Researcher: The target is a bacterial BrnT family toxin: MLIRFEWDEAKSQSNQRKHGVSFEEACQVFRDPLHVSVQDRIEGSEQRWQTLGLVQDRPLLLVAHTLRDQEGTEIVRIISARKATPIERRRYEQENG

The starting minibinder is: NLAELAALRLLAISAFARLIQEAARSGASDEEAKRRIYELLEEMYRQFSEFGEFGRRVFYRLFGTFRNVARNHGFEEAFEEVAEAFRRAQ

Modeller: Every structure and binding change here is computed, reflecting how a predictive model judges each variant's interface, and none is measured.

Researcher: The first trial mutates the binder's L to F at position 2, L to A at 11 and N to Y at 72. What happens?

Modeller: It comes out far behind the starting design in the prediction, with no reliable bound arrangement. In the starting binder's first helix, L2 rests on target P33, and L11 on target M1, I3 and E74. In its third helix, N72 hydrogen bonds to target Q39 and the backbone of D40. Alanine offers less packing and tyrosine lacks asparagine's compact amide, so either could contribute.

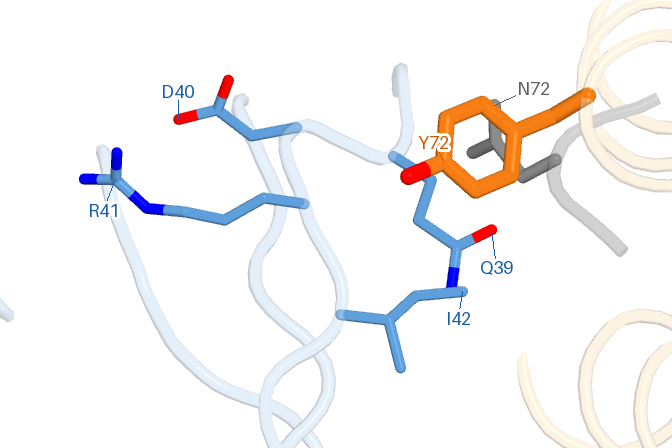
N to Y at binder position 72 near target Q39 and D40, with the old side chain gray, the new one orange and target residues blue. Only one of the repeated predictions is pictured each time, with dashes for its possible hydrogen bonds; the discussion ignores those that don't recur across predictions.

Researcher: What about R to I at 18, R to F at 61 and H to A at 73?

Modeller: The prediction puts this far behind, and cannot place the binder confidently. Isoleucine cannot keep the salt bridge from binder R18, in helix one, to target E74. The helix-three mutations alter side chains lying against target N96 and I42. Their separate effects are unknown.

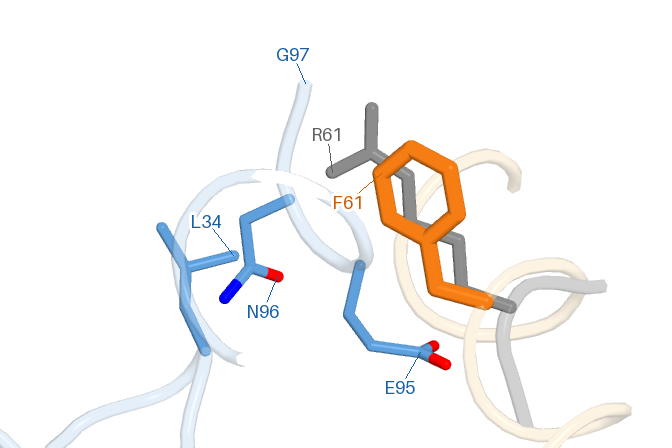
R to F at binder position 61, near target L34, E95 and N96.

Researcher: And L to I at 5, V to S at 69 and H to T at 73?

Modeller: That comes out level in the prediction, so the starting design stays. Binder I5 and T73 only graze target P33 and I42, where their predecessors packed. S69 trades packing against target Q39 and W49 for a hydrogen bond to Q39, which may offset those losses.

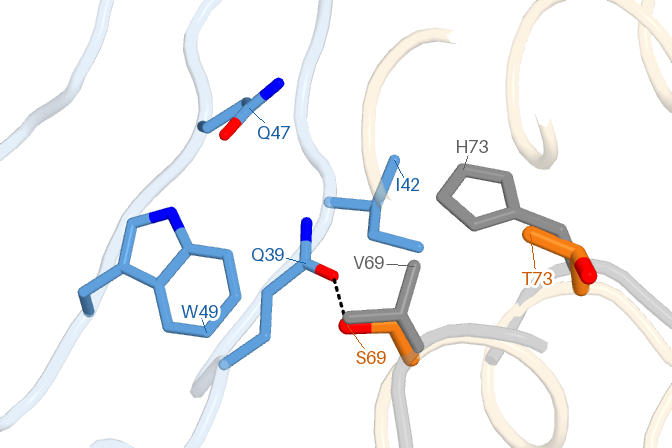
V to S at binder position 69 and H to T at 73, with target Q39, I42, Q47 and W49.

Researcher: Next are A to P at 7, L to E at 10 and N to Q at 72.

Modeller: The variant falls far behind in the prediction, without a dependable pose. Binder L10 sits against target I3, F30 and L67, a hydrophobic patch poorly suited to a charge. Proline could disrupt helix one, and the longer glutamine could misplace the amide at 72.

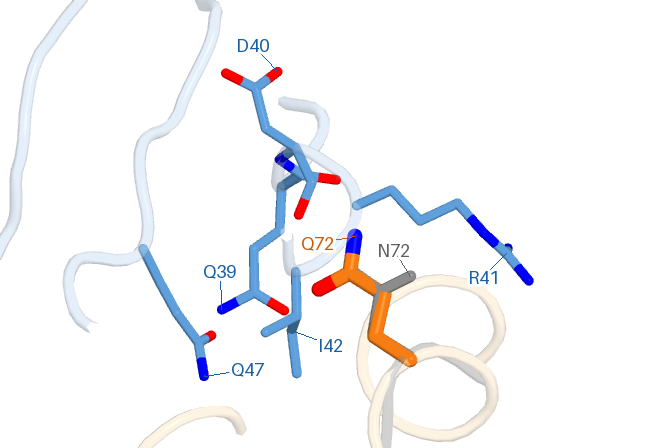
N to Q at binder position 72, overlaid on the earlier design's pose near target Q39 and D40.

Researcher: How do S to A at 14 and R to Q at 61 fare?

Modeller: They come out ahead in the prediction and form the new running best. Binder A14 loses serine's hydrogen bond to target E74 but still packs there, and Q61 touches target N96 as arginine did. Binder Q21 and T65 gain packing on target Q47 and S37. Alanine's preference for helices may help, though the pair cannot be separated.

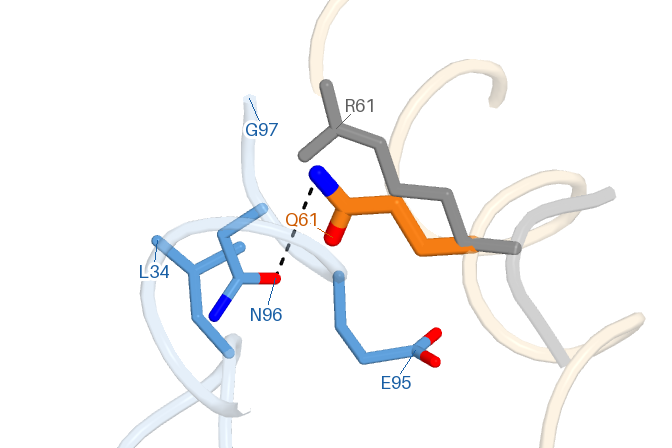
R to Q at binder position 61, beside target L34, E95 and N96.

Researcher: On that design, what about L to N at 2, A to D at 3 and R to A at 9?

Modeller: The prediction puts it ahead, and all three carry forward. Binder N2 keeps the contact with target P33, while D3 forms a salt bridge to target R31 where alanine had no steady partner. A9 gives up arginine's hydrogen bonds to the backbone of target P33 and H35, and binder V58 now meets P33. The new charge pair plausibly helps.

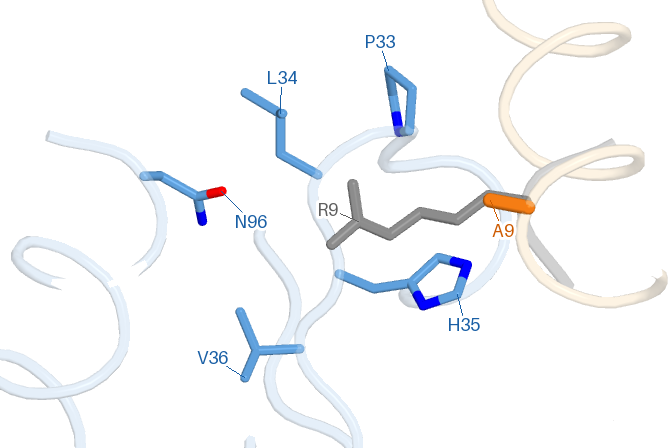
R to A at binder position 9, near target P33, L34 and H35.

Researcher: Then L to Y at 10 with R to K at 57?

Modeller: Far behind the running best, in the prediction. Binder Y10 keeps leucine's partners and also reaches target H35, H65 and V76, but its bulk and hydroxyl may suit this largely hydrophobic site poorly. In helix three, K57 also loses arginine's hydrogen bond to the backbone of target N96.

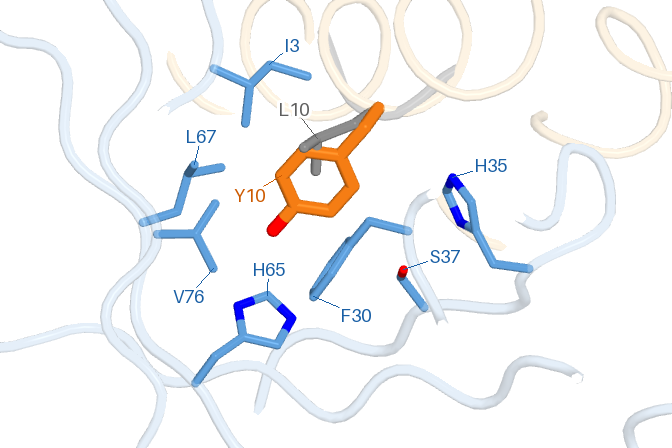
L to Y at binder position 10, among target I3, F30, H35, H65, L67 and V76.

Researcher: Suppose L to Y at 10 comes with L to I at 5 and N to S at 72.

Modeller: This also lands far behind in the prediction. Binder I5 still packs on target P33, and Y10 spreads as before. The shorter S72 loses asparagine's hydrogen bonds to target Q39, and binder N68 loses its bond to that residue's backbone. Both ends of the interface are altered, so the cause is uncertain.

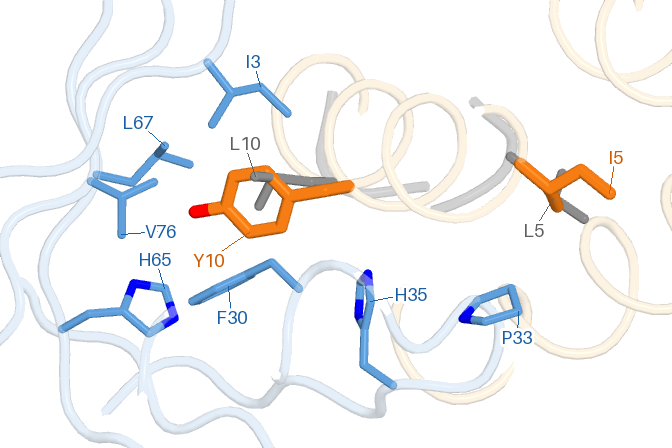
L to Y at binder position 10 and L to I at 5, with target I3, F30, P33 and L67.

Researcher: What of D to N at 3, V to L at 69 and N to T at 72?

Modeller: In the prediction they come out far behind. Binder N3 touches target R31 but lacks the charge for a salt bridge. L69 keeps valine's partners, target Q39 and W49, whereas T72 loses all steady contact. Two polar anchors vanish together, which probably matters.

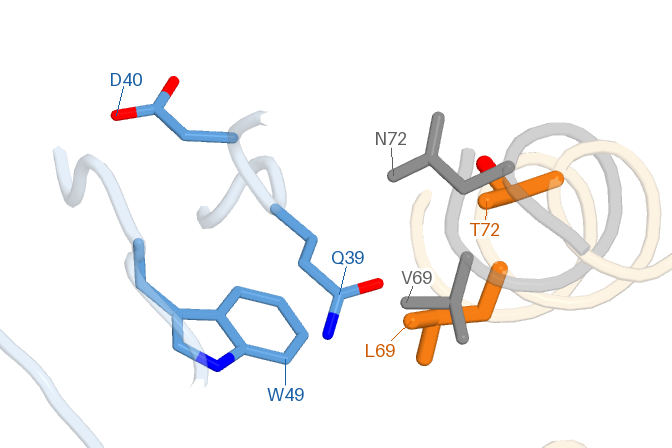
V to L at binder position 69 and N to T at 72, near target Q39, D40 and W49.

Researcher: And D to E at 3, A to T at 9 and L to Y at 10?

Modeller: The prediction leaves that far behind. Binder E3 keeps its charge yet hardly reaches target R31, suggesting that length matters too. T9 adds packing on target H35, and Y10 on target V76. Every tyrosine variant at 10 has trailed despite extra contacts, though always alongside other mutations.

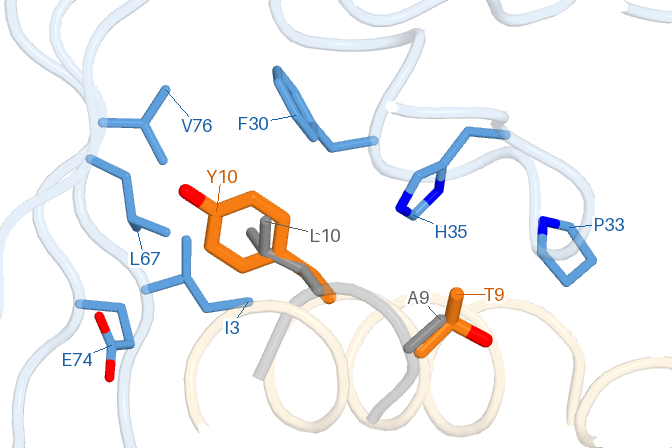
L to Y at binder position 10 and A to T at 9, with target F30, P33, H35 and V76.

Researcher: How about R to Q at 18, Q to R at 21 and R to F at 57?

Modeller: That drops far behind in the prediction, with no trustworthy placement. Each mutation replaces a polar link: binder R18's salt bridge to target E74, Q21's hydrogen bond to target Q47, and R57's to the backbone of target N96. Disturbing all three may be too much.

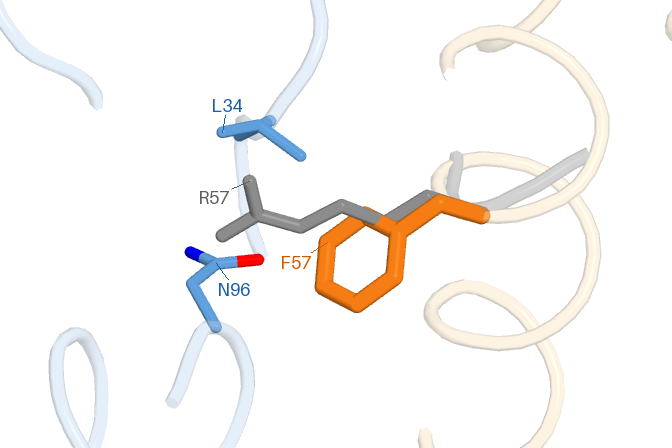
R to F at binder position 57, overlaid on the earlier design's pose near target L34 and N96.

Researcher: Now L to F at 11, A to G at 17 and N to Y at 68.

Modeller: They finish far behind in the prediction. Binder F11 adds target L2 to leucine's contacts. However, G17 loses alanine's packing on target W49, and glycine tends to loosen helices. In helix three, Y68 loses asparagine's hold on target V38 and the Q39 backbone.

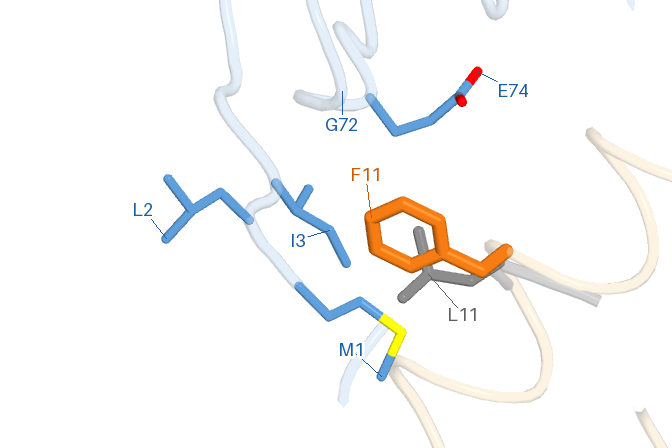
L to F at binder position 11, beside target M1, L2, I3 and E74.

Researcher: What do Q to E at 61 and N to D at 68 do?

Modeller: They put the design far behind in the prediction. Binder Q61 and N68 hydrogen bond to the backbone of target E95 and Q39, respectively. Both bonds disappear, as do binder N72's bonds to Q39. Carboxylates resemble amides in shape but cannot donate hydrogen bonds, a likely explanation.

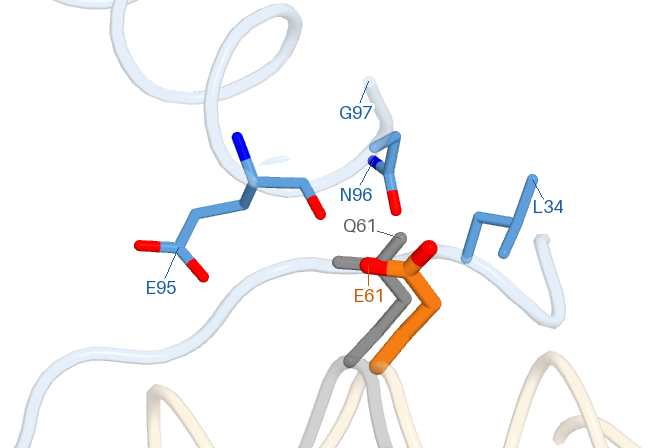
Q to E at binder position 61, near target L34, E95 and N96.

Researcher: And L to K at 11, A to E at 14 and V to T at 69?

Modeller: This trial comes out far behind in the prediction. Binder E14 brings a negative charge close to target E74, and binder R18's salt bridge there is lost, plausibly through that repulsion. K11 also loses leucine's contact with target I3, while T69 only brushes target Q39 and W49.

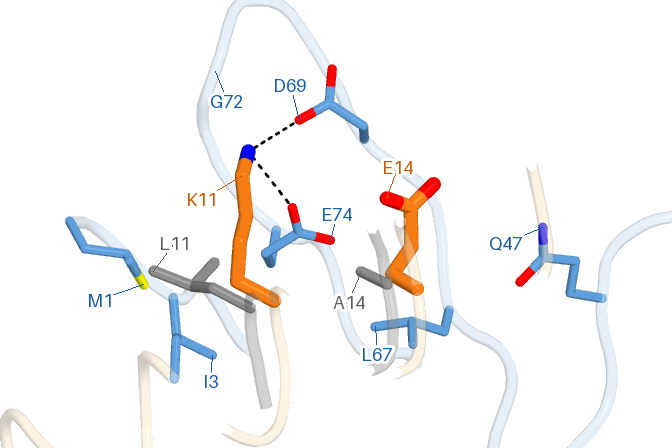
A to E at binder position 14 and L to K at 11, with target M1, I3, L67 and E74.

Researcher: What about A to S at 6, A to F at 9 and V to A at 58?

Modeller: The prediction places them far behind. Binder S6 gains a hydrogen bond to the backbone of target R31, and F9 packs on target P33 and H35, which alanine only skimmed. But positions 6 and 58 both lose packing on P33. Crowding by the ring is possible, though the contacts don't settle it.

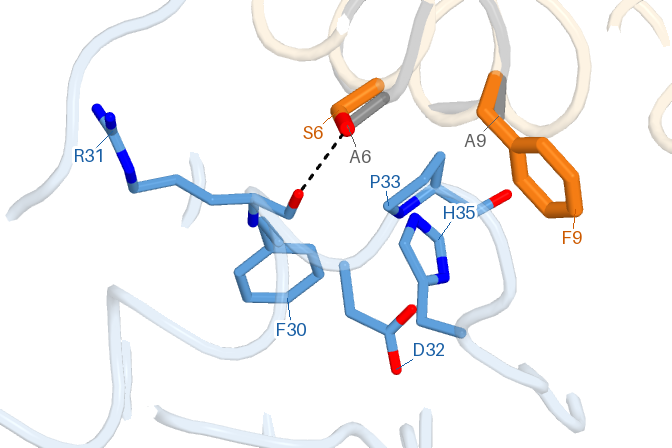
A to S at binder position 6 and A to F at 9, near target R31, P33 and H35.

Researcher: Next, I to T at 13, Q to R at 61 and H to Y at 73.

Modeller: This comes out ahead in the prediction, becoming the running best. Binder T13 keeps isoleucine's packing on target W49. Y73 exchanges contact with target I42 for a hydrogen bond to target Q47. R61 leaves the backbone of target E95 and bonds to that of L34 and Y92, while binder R57 releases target N96. Arginine lacked those bonds in the starting design, so its value probably depends on its surroundings.

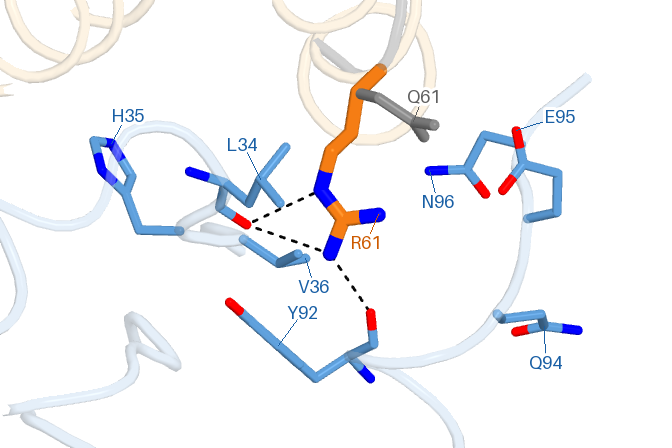
Q to R at binder position 61, with target L34, Y92, E95 and N96.

Researcher: From there, F to W at 54, V to F at 58 and Y to K at 73?

Modeller: The variant trails in the prediction. In helix three, W54 loses phenylalanine's packing on target P33 and L34, while F58 now touches both. Binder R61's backbone bonds disappear, perhaps displaced by the larger rings, and K73 loses tyrosine's bond to target Q47.

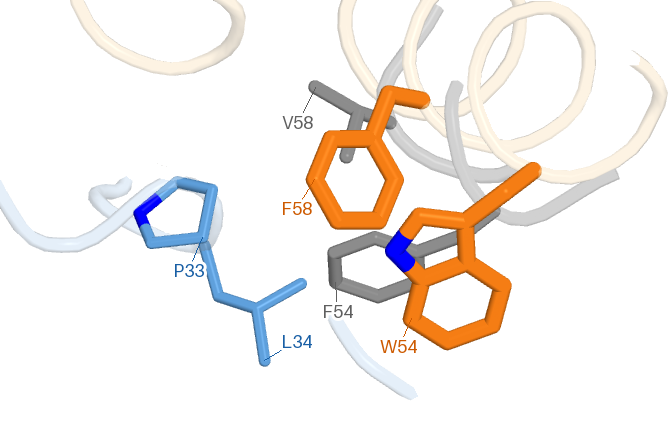
V to F at binder position 58 and F to W at 54, beside target P33 and L34.

Researcher: And A to K at 9, R to Q at 61 and N to F at 68?

Modeller: Those come out behind in the prediction. Binder K9 gains hydrogen bonds to the backbone of target P33 and H35. Q61 swaps arginine's bonds to target L34 and Y92 for one to N96, and F68 still touches target V38 but cannot hydrogen bond to the Q39 backbone. The losses apparently outweigh the gains.

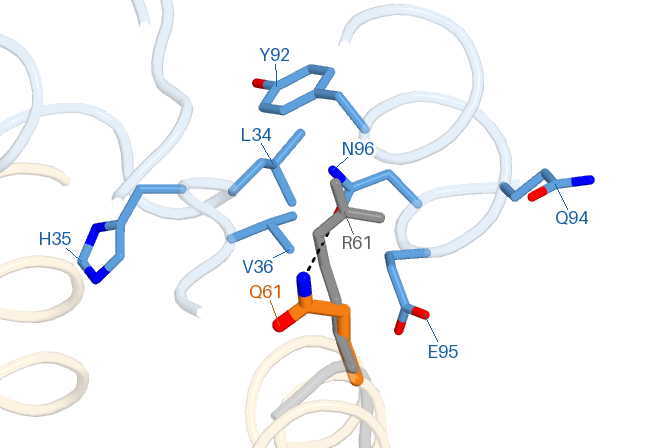
R to Q at binder position 61, near target L34, Y92 and N96.

Researcher: Which design is best overall?

Modeller: The one from trial 16, far ahead of the start in the prediction and with a confidently modelled interface. It carries N2, D3, A9, T13, A14 and Y73, with R61 restored: NNDELAALALLATAAFARLIQEAARSGASDEEAKRRIYELLEEMYRQFSEFGEFGRRVFYRLFGTFRNVARNYGFEEAFEEVAEAFRRAQ

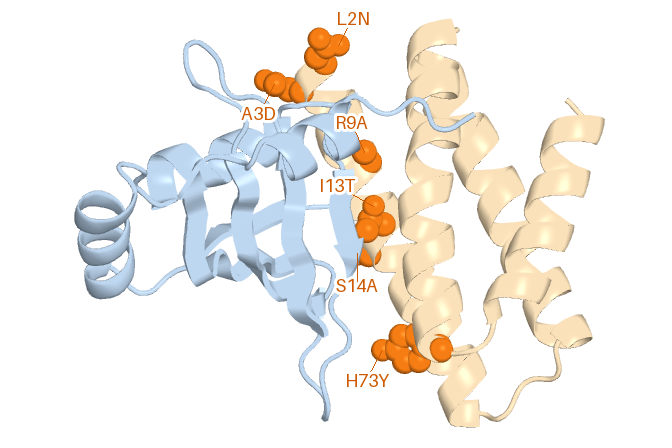
The final complex, with the target pale blue, the binder pale orange and side chains differing from the start as orange spheres.

Researcher: What does this target want from a binder?

Modeller: In helix one, the predictions favor leucines at 10 and 11 against the hydrophobic surface around target I3, aspartate at 3 opposite target R31, and arginine at 18 opposite target E74. Alanines suit 6, 9, 14 and 17, and glutamine at 21 reaches target Q47.

In helix three, they favor F54 and V58 around target P33, with hydrogen bond donors facing exposed target backbone: arginine at 61, threonine at 65 and asparagines at 68 and 72. Tyrosine at 73 adds a link to target Q47.

They disfavor tyrosine or charge at 10, acids at 14, 61 and 68, larger rings at 54 and 58, and replacing either of those asparagines. Since mutations always came in groups, each preference is an inference.